Designing an antibody Fv against a cyanobacterial NfeD-like domain

The target is an NfeD-like C-terminal domain-containing protein from Oscillatoriales, possibly just one domain of it. Its site combines strands and loops and includes the end of the chain shown.

Target sequence: MISWFKRSDQPNHMFTCSSVQLFPTAVPGTVAEAICPGQTGWVKCQGSFWKAKLYNSSGEITLEPNQTIRAVGREGITLLVIAES

Starting Fv: VH: EVQLQESGPSLVKPSQTLSLTCSVTGDSITSNSWSWIRKFPGNKLEYMGYILSSGSKYYHPSLKSRISITRDTSKNQYYLQLNSVTTEDTATYYCARFKLDYWGQGTSVTVSS VL: DIVLTQSPATLSVTPGDSVSLSCRASQSVVELLHWYQQKSHESPRLLIKYATTLESGIPSRFSGSGSGTDFTLSINSVETEDFGMYFCQQGLQQPNTFGGGTKLEIK

This is the structural model for those sequences.
Amino acid sequence: MISWFKRSDQPNHMFTCSSVQLFPTAVPGTVAEAICPGQTGWVKCQGSFWKAKLYNSSGEITLEPNQTIRAVGREGITLLVIAES
Amino acid sequence: EVQLQESGPSLVKPSQTLSLTCSVTGDSITSNSWSWIRKFPGNKLEYMGYILSSGSKYYHPSLKSRISITRDTSKNQYYLQLNSVTTEDTATYYCARFKLDYWGQGTSVTVSS
Amino acid sequence: DIVLTQSPATLSVTPGDSVSLSCRASQSVVELLHWYQQKSHESPRLLIKYATTLESGIPSRFSGSGSGTDFTLSINSVETEDFGMYFCQQGLQQPNTFGGGTKLEIK
């Protein structure tokens, strides 16, 4: 769900937030609930379940349950993942 | 044991459609994800796109309007279609498994009038 | 797009020399940087995955190091079979991109 309460009311702050935090090491995991473009799903990483969305995808790919992925960073509480390559 | 082999025309005229087939043995087309990569004259490699095991597809933005990647599970093959080719599409085309651990031998395609 | 810059463009060496090939990314790719060898008239061959992990079947004289933006492929004591092109590739951001290559040739 998109958080709407933390955004600045000032126009110059509305779309300039850089909240992506890349990890020093990508973490392997698997998809638990499908991740559609621009939407969150769930992954299992390091024995725990995390909300996740696709990292900087320009395509229209969907990651389905049991697909292997790597978590490369986070945006807030949401992991950013790629299909494992 | 996994093997990939490209097949298709070596010469295509400008404005026509380039159609290539990748035949896969030693692996199931639906249990993995598959890519198309091309190498231009001068050793420049371009990752053209892929099809995931789920059937989801990704295409390079510069090719998005004219590329299609599909598969046929009964033949254990996947395909590249590139519409409206120009001489700038002259390259060696490779199919490869998504992890790029297995590649086909490559097929040289020339686009010329 | 993430630009990968490989240097040098050409390395001329004698068998037995040890060499290092550089790949620099225009922004961090974490460790999602892979190395390939392509000999004349062959397809690319994966050497190193995730910056440092040697692919099965690749000789131990090959090694990789680096993370973030600076990566190195090292060949300890080059053998005659090692001459050819070497490419780096980033797997973090789509479109996934390759470096321009380093040609390793006999002196």
């Amino acid at each position: 769900m998109i958080s709407w309460f933390k955004r600045s009311d000032q126009p110059n702050h509305m779309f300039t937030c850089s909240s992506v935090q890349l990890f020093p090491t990508a973490v392997p995991g698997t998809v638990a609930e499908a991740i559609c473009p621009g939407q969150t799903g769930w992954v299992k990483c390091q024995g725990s379940f995390w909300k996740a969305k696709l990292y900087n995808s320009s395509g229209e790919i969907t990651l389905e349950p049991n697909q292997t992925i790597r978590a490369v960073g986070r945006e807030g509480i949401t992991l950013l993942v790629i299909a494992e390559s | 044991e996994v093997q990939l082999q490209e097949s298709g025309p070596s010469l295509v005229k400008p404005s026509q459609t380039l159609s290539l087939t990748c035949s896969v043995t030693g692996d199931s087309i639906t249990s993995n994800s598959w890519s198309w990569i091309r190498k231009f004259p001068g050793n420049k490699l371009e990752y053209m796109g892929y099809i995931l095991s789920s059937g989801s597809k990704y295409y390079h933005p510069s090719l998005k309007s004219r590329i299609s990647i599909t598969r046929d599970t009964s033949k254990n093959q996947y395909y590249l279609q590139l519409n409206s080719v120009t001489t700038e599409d002259t390259a060696t085309y490779y199919c490869a498994r998504f992890k790029l651990d297995y590649w086909g031998q490559g097929t040289s395609v020339t686009v010329s009038s | 797009d993430i630009v990968l810059t490989q240097s040098p463009a050409t390395l001329s060496v004698t068998p037995g020399d040890s060499v290092s090939l550089s790949c620099r990314a225009s922004q961090s790719v974490v460790e999602l940087l892979h190395w390939y060898q392509q000999k004349s008239h062959e397809s690319p061959r994966l050497l190193i995955k995730y910056a440092t992990t040697l692919e099965s079947g690749i000789p131990s004289r090959f090694s990789g190091s680096g993370s973030g933006t600076d990566f190195t492929l090292s060949i300890n004591s080059v053998e005659t079979e090692d001459f050819g092109m070497y490419f780096c590739q980033q797997g973090l951001q789509q479109p996934n991109t390759f470096g321009g290559g380093t040609k390793l040739e006999i002196k």

The site spans Leu22 to Ala26, much of Tyr55 to Val72, and Ile82 to Ser85. Binder residues carry H: or L: for the heavy or light chain, target residues have no prefix, and numbering is sequential along each chain. All structures and binding changes here are computed predictions, not observations. Each mutant is made from, and compared with, the best design so far, called the working design.

What happens with isoleucine in place of L:Gly91 and phenylalanine in place of L:Leu92? In CDR-L3, the glycine grazes Ile82 and the leucine rests against Tyr55 and Val72. Predicted affinity falls sharply, and no reliable binding arrangement emerges. The added bulk may crowd the loop, though neither replacement can be singled out.

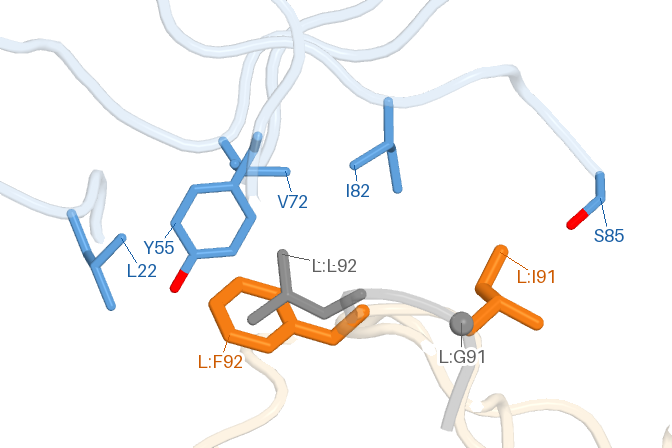
Isoleucine replaces L:Gly91 and phenylalanine replaces L:Leu92 near Tyr55, Val72 and Ile82, with old side chains gray, new ones orange and target residues blue. Dashes in these pictures mark polar contacts in a single prediction; the text counts only contacts that most of the models share.

How does phenylalanine in place of L:Gly91, beside Ile82, fare alone? It is predicted to impair binding. The ring reaches Ser85, but a small polar residue is probably poor compensation for fitting so much bulk here.

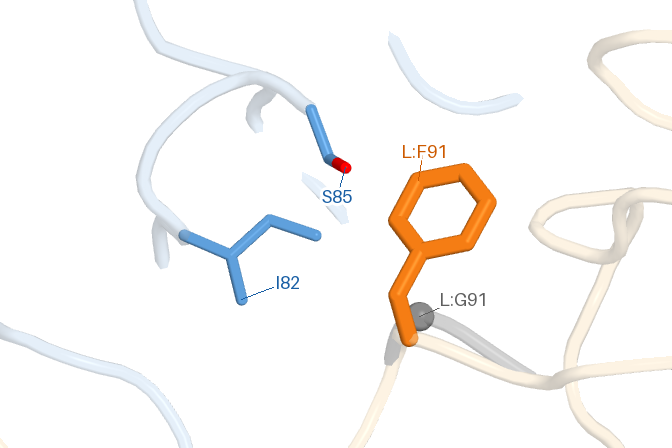
Phenylalanine replaces L:Gly91, shown with Ile82 and Ser85.

What about lysine in place of H:Phe98, with serine in place of L:Gly91? The CDR-H3 phenylalanine lies against Ala83, Glu84 and Ser85, while the glycine skims Ile82. The modelled interface improves, and this becomes the working design. H:Lys98 hydrogen-bonds to the Ala83 backbone, and L:Ser91 still only brushes Ile82. A positive donor plausibly suits this polar, acidic stretch, but the two effects are not separated.

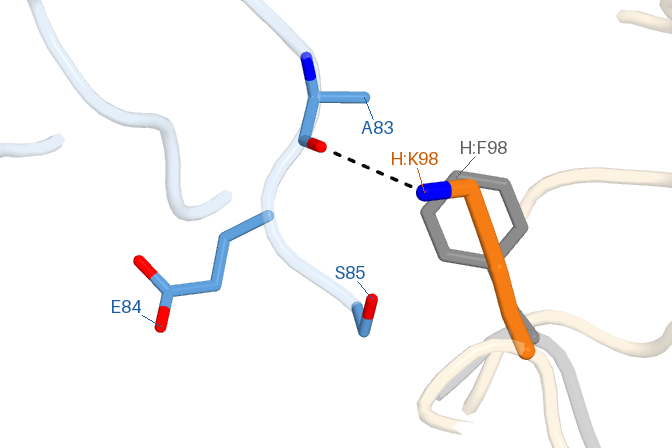
Lysine replaces H:Phe98, shown with Ala83, Glu84 and Ser85.

What follows from leucine in place of H:Tyr50 and histidine in place of L:Tyr50? The heavy-chain tyrosine contacts Ile61, and the light-chain one lies along Arg70, hydrogen-bonding to it and Glu84. Predicted binding is reduced. The leucine has no lasting target contact and the histidine hardly reaches its partners. H:Lys98 gains a bond to the Glu84 backbone, but this apparently cannot offset shortening both side chains.

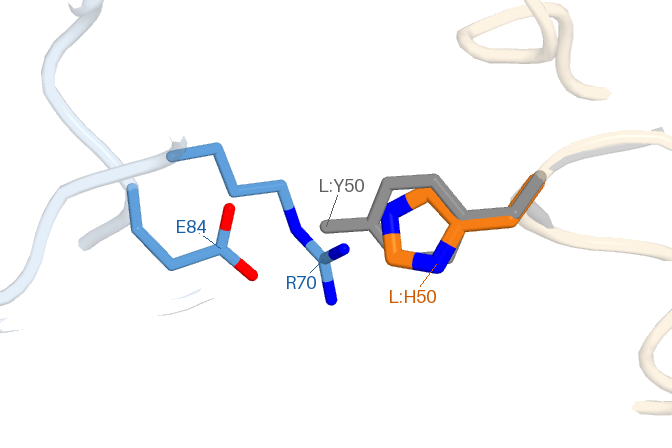
Histidine replaces L:Tyr50, shown with Arg70 and Glu84.

How do leucine in place of H:Ser54 and arginine in place of H:Lys99 perform? The CDR-H2 serine touches Glu64, and the CDR-H3 lysine touches Ser85. The modelled interface deteriorates. Leucine still meets Glu64, arginine scarcely meets Ser85, and L:Gln93 loses its packing with Asn56. A greasy group beside a carboxylate or the looser contacts could be responsible.

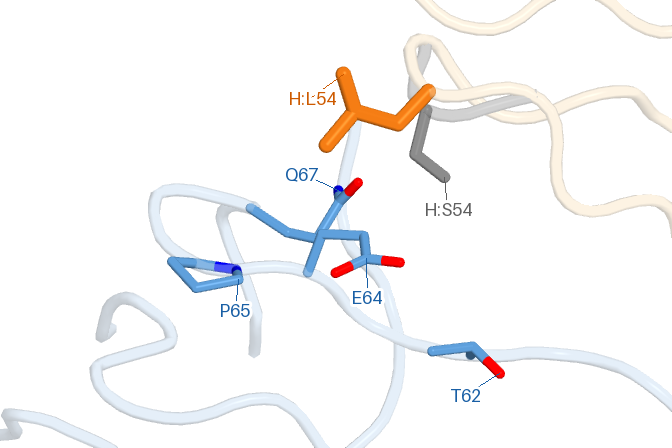
Leucine replaces H:Ser54, shown with Thr62, Glu64 and Gln67.

Does asparagine in place of L:Gln93, which leans on Asn56 from CDR-L3, matter? Predicted binding is essentially unchanged, and the glutamine stays. The shorter amide only grazes Tyr55 and Asn56, suggesting that the original contact contributes little.

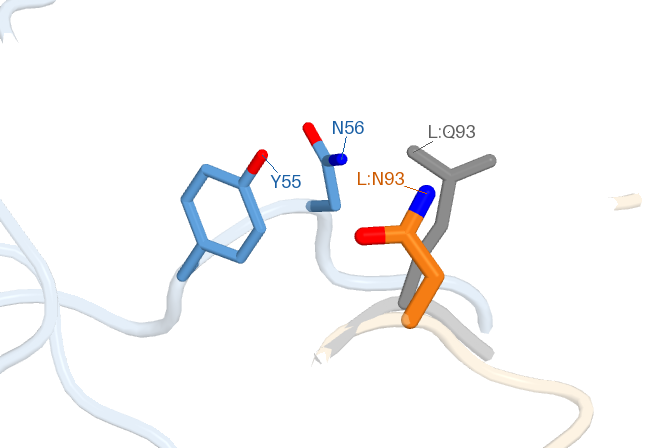
Asparagine replaces L:Gln93, shown with Tyr55 and Asn56.

What comes of arginine in place of H:Tyr50 and proline in place of H:Leu52? Both original CDR-H2 residues sit against Ile61. The pair is predicted to be strongly deleterious, with no dependable placement on the target. Arginine brings charge to a hydrophobic contact and proline restricts the backbone, so either could be the cause.

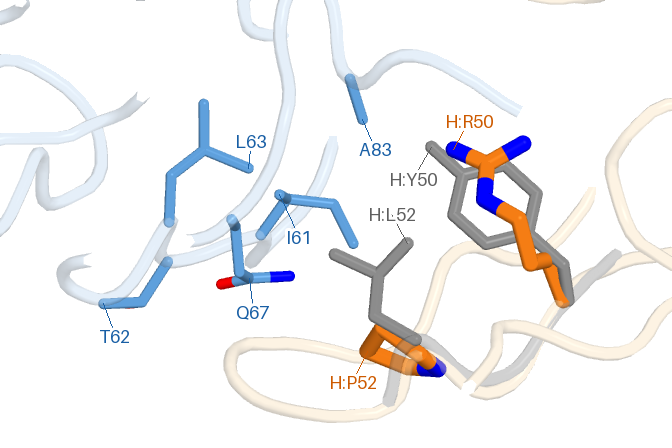
Arginine replaces H:Tyr50 and proline replaces H:Leu52, overlaid on the working design's pose near Ile61, Leu63 and Ala83.

What is the effect of aspartate in place of L:Gln94, a CDR-L3 residue that just brushes Ser58? Predicted affinity rises, and the aspartate joins the working design. It makes no persistent target contact. Elsewhere, H:Ser54 gains a hydrogen bond to the Thr62 backbone and H:Tyr58 stops packing with Ile61. The benefit may be indirect, as local contacts do not explain it.

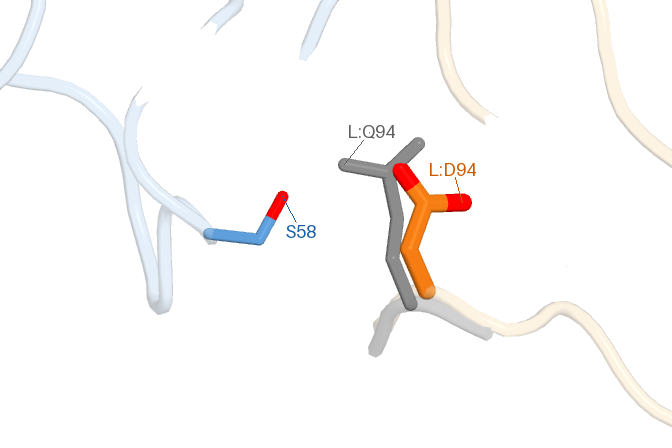
Aspartate replaces L:Gln94, shown with Ser58.

What about aspartate in place of L:Glu31, with asparagine in place of L:Gln93? The CDR-L1 glutamate contacts Thr25 and Ala26 and hydrogen-bonds to the Ala26 backbone, while the glutamine now both touches and hydrogen-bonds to Asn56. Predicted binding is improved, and both are carried forward. Aspartate keeps Thr25 and the backbone bond, L:Val30 gains contact with Ala26, and asparagine only skims Tyr55 and Asn56. Since asparagine alone was neutral in an earlier background, the shorter acid is the likelier contributor, perhaps by letting the loop settle closer.

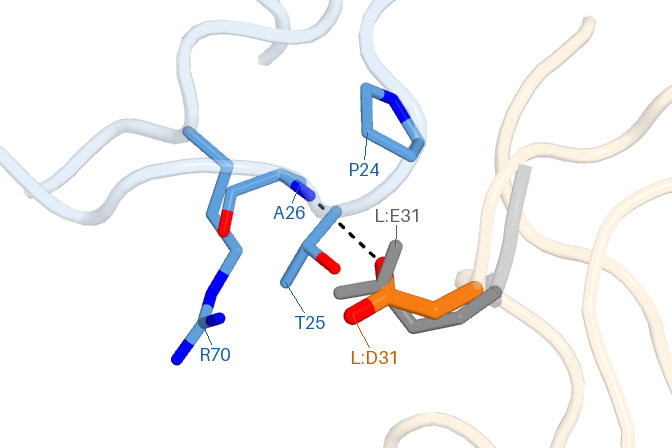
Aspartate replaces L:Glu31, shown with Thr25, Ala26 and Arg70.

How do leucine in place of H:Tyr50 and asparagine in place of L:Asp31 fare? The tyrosine now only grazes Ile61, and the aspartate holds Thr25 and the Ala26 backbone. Predicted affinity falls steeply. Leucine again finds no stable partner, while asparagine keeps the aspartate's contacts. The lost charge may matter, or the tyrosine may support the binder's own structure.

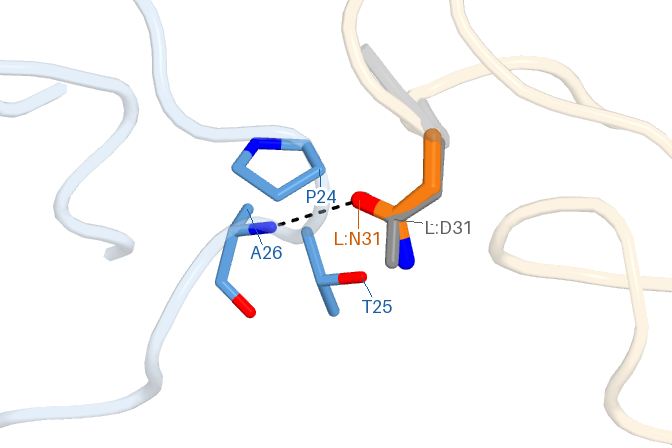
Asparagine replaces L:Asp31, shown with Pro24, Thr25 and Ala26.

What happens with phenylalanine in place of H:Leu52, which nestles against Ile61 and Ala83? It is predicted to impair binding. The ring keeps both partners and adds Leu63, but H:Ser54 and H:Ser56 lose their bonds to the Thr62 backbone, and H:Ser54 leaves Glu64. The larger side chain probably pushes CDR-H2 out of hydrogen-bonding range.

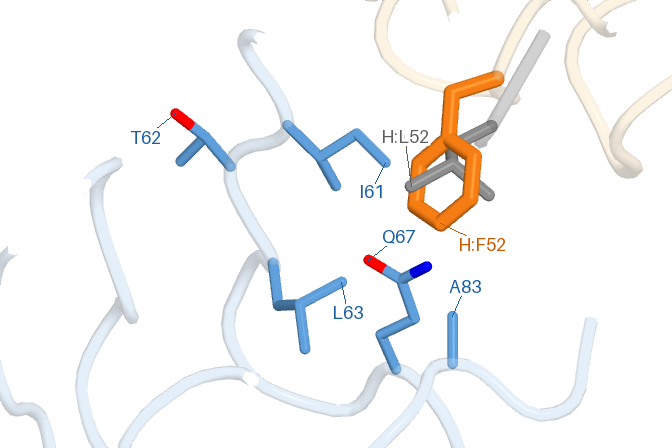
Phenylalanine replaces H:Leu52, shown with Ile61, Thr62, Leu63 and Ala83.

What results from aspartate in place of H:Ser56 and glutamate in place of L:Asp31? The serine touches Ile61 and bonds to the backbones of Glu60 and Thr62, while L:Asp31 engages Thr25 and Ala26. The modelled interface deteriorates badly. L:Glu31 keeps those partners and adds a salt bridge to Arg70, but H:Asp56 lacks the Glu60 bond, and H:Ser54 and H:Lys98 lose their backbone bonds. Swapping a hydroxyl donor for an acid near Glu60 may be costly, although the longer glutamate could share the blame.

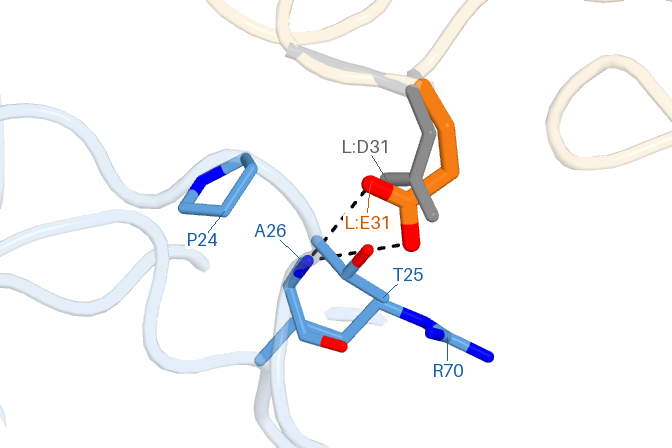
Glutamate replaces L:Asp31, shown with Thr25, Ala26 and Arg70.

What about phenylalanine in place of H:Ser33 and leucine in place of L:Asp31? The CDR-H1 serine hydrogen-bonds to the Ser85 backbone, and the aspartate to that of Ala26 while touching Thr25. Predicted binding is greatly reduced. Phenylalanine covers Ala83 to Ser85, and leucine merely brushes Pro24 and Thr25. Neither side chain can hydrogen-bond, and H:Ser54 also loses Thr62, which seems to outweigh new bonds from H:Asn32 to Ser85 and H:Ser53 to Gln67.

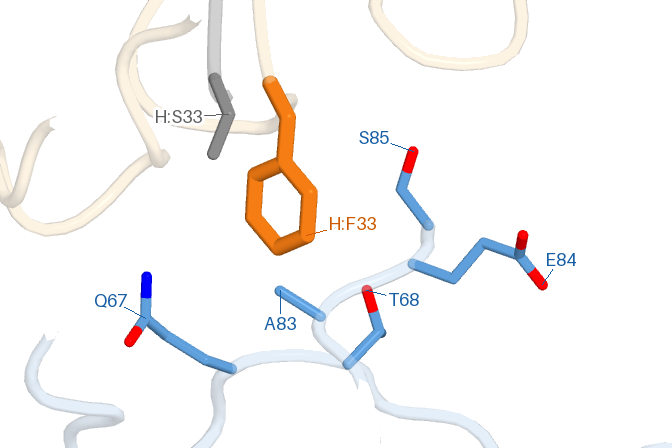
Phenylalanine replaces H:Ser33, shown with Ala83, Glu84 and Ser85.

How does serine in place of L:Asp31, the partner of Thr25 and Ala26, perform alone? It is predicted to be deleterious. Serine preserves both the Thr25 contact and the Ala26 backbone bond, so the contacts do not explain the decline. A carboxylate may accept that bond more strongly, or benefit from nearby Arg70.

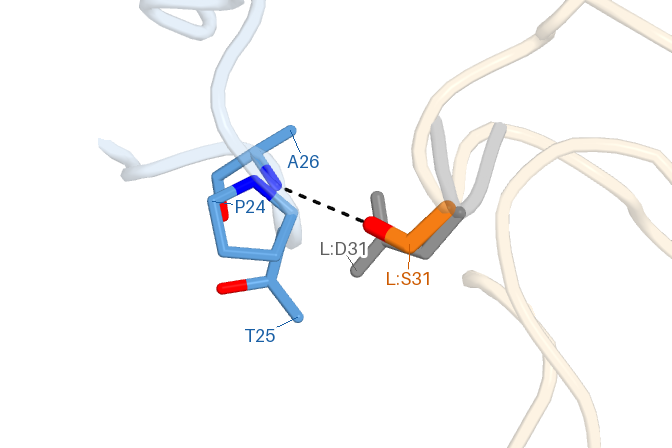
Serine replaces L:Asp31, shown with Pro24, Thr25 and Ala26.

What is the effect of asparagine in place of H:Lys99, which rests on Ser85? It is predicted to be neutral, and lysine is retained. Asparagine makes only a glancing contact with Glu84, implying that neither the lysine's charge nor its packing is critical.

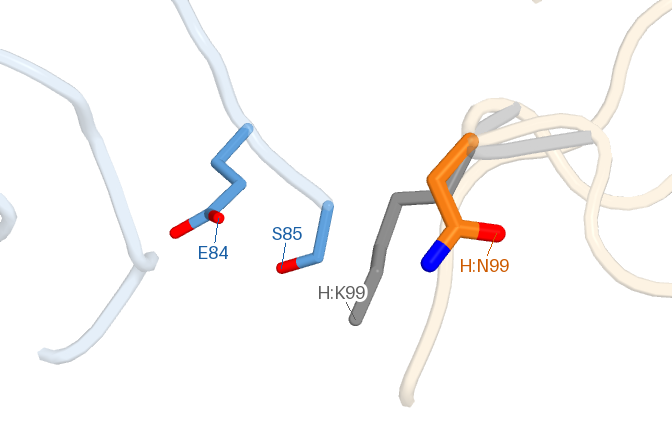
Asparagine replaces H:Lys99, shown with Glu84 and Ser85.

What happens with histidine in place of H:Ser54, which touches Glu64 and bonds to the Thr62 backbone? Predicted affinity stays about level, and serine remains. Histidine keeps both interactions and adds a hydrogen bond to Gln67, which may be worth little if it merely replaces bonds to water.

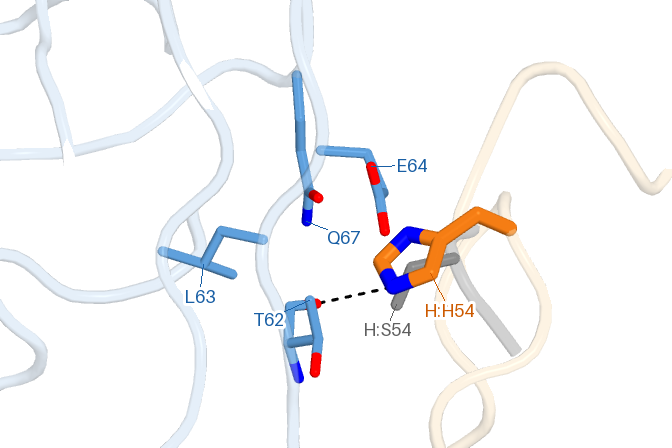
Histidine replaces H:Ser54, shown with Thr62, Glu64 and Gln67.

The best design overall carries H:Lys98, L:Asp31, L:Ser91, L:Asn93 and L:Asp94. Its predicted binding is greatly improved over the start, and its interface is modelled with confidence.

Final Fv: VH: EVQLQESGPSLVKPSQTLSLTCSVTGDSITSNSWSWIRKFPGNKLEYMGYILSSGSKYYHPSLKSRISITRDTSKNQYYLQLNSVTTEDTATYYCARKKLDYWGQGTSVTVSS VL: DIVLTQSPATLSVTPGDSVSLSCRASQSVVDLLHWYQQKSHESPRLLIKYATTLESGIPSRFSGSGSGTDFTLSINSVETEDFGMYFCQQSLNDPNTFGGGTKLEIK

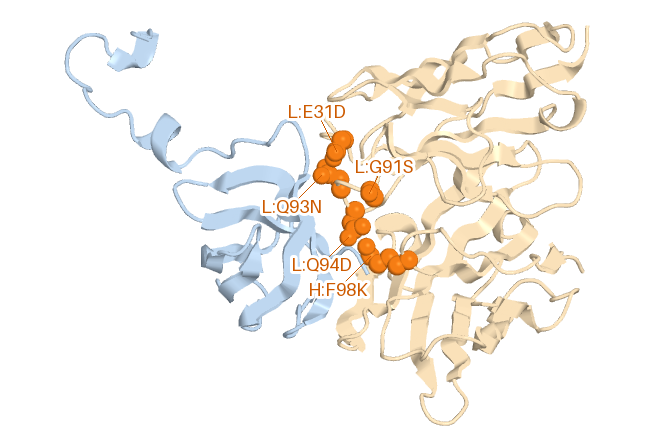
The final complex shows the target in pale blue, the binder in pale orange and side chains that differ from the start as orange spheres.

The predictions favor a binder that hydrogen-bonds to this target's backbone: a short acid, L:Asp31, at Ala26, small polar H:Ser33 at Ser85, H:Lys98 at Ala83, and polar H:Ser54 and H:Ser56 along Glu60 to Thr62. Moderate hydrophobic side chains supply the packing, with H:Leu52 on Ile61 and Ala83, L:Leu92 on Tyr55 and Val72, and L:Val30 on Leu22, Thr25 and Ala26. L:Tyr50 bridges Arg70 and Glu84, and aspartate is preferred to glutamine at L:94 despite lacking a stable contact. Positions L:93, H:54 and H:99 tolerate some polar alternatives.

The predictions disfavor bulk at L:91 and H:52 and loss of the acid at L:31. Replacing either Tyr50 of the binder, or placing an acid at H:56, also looks risky, although those replacements appear only in pairs. Extra contacts seem to help little when they cost existing backbone hydrogen bonds.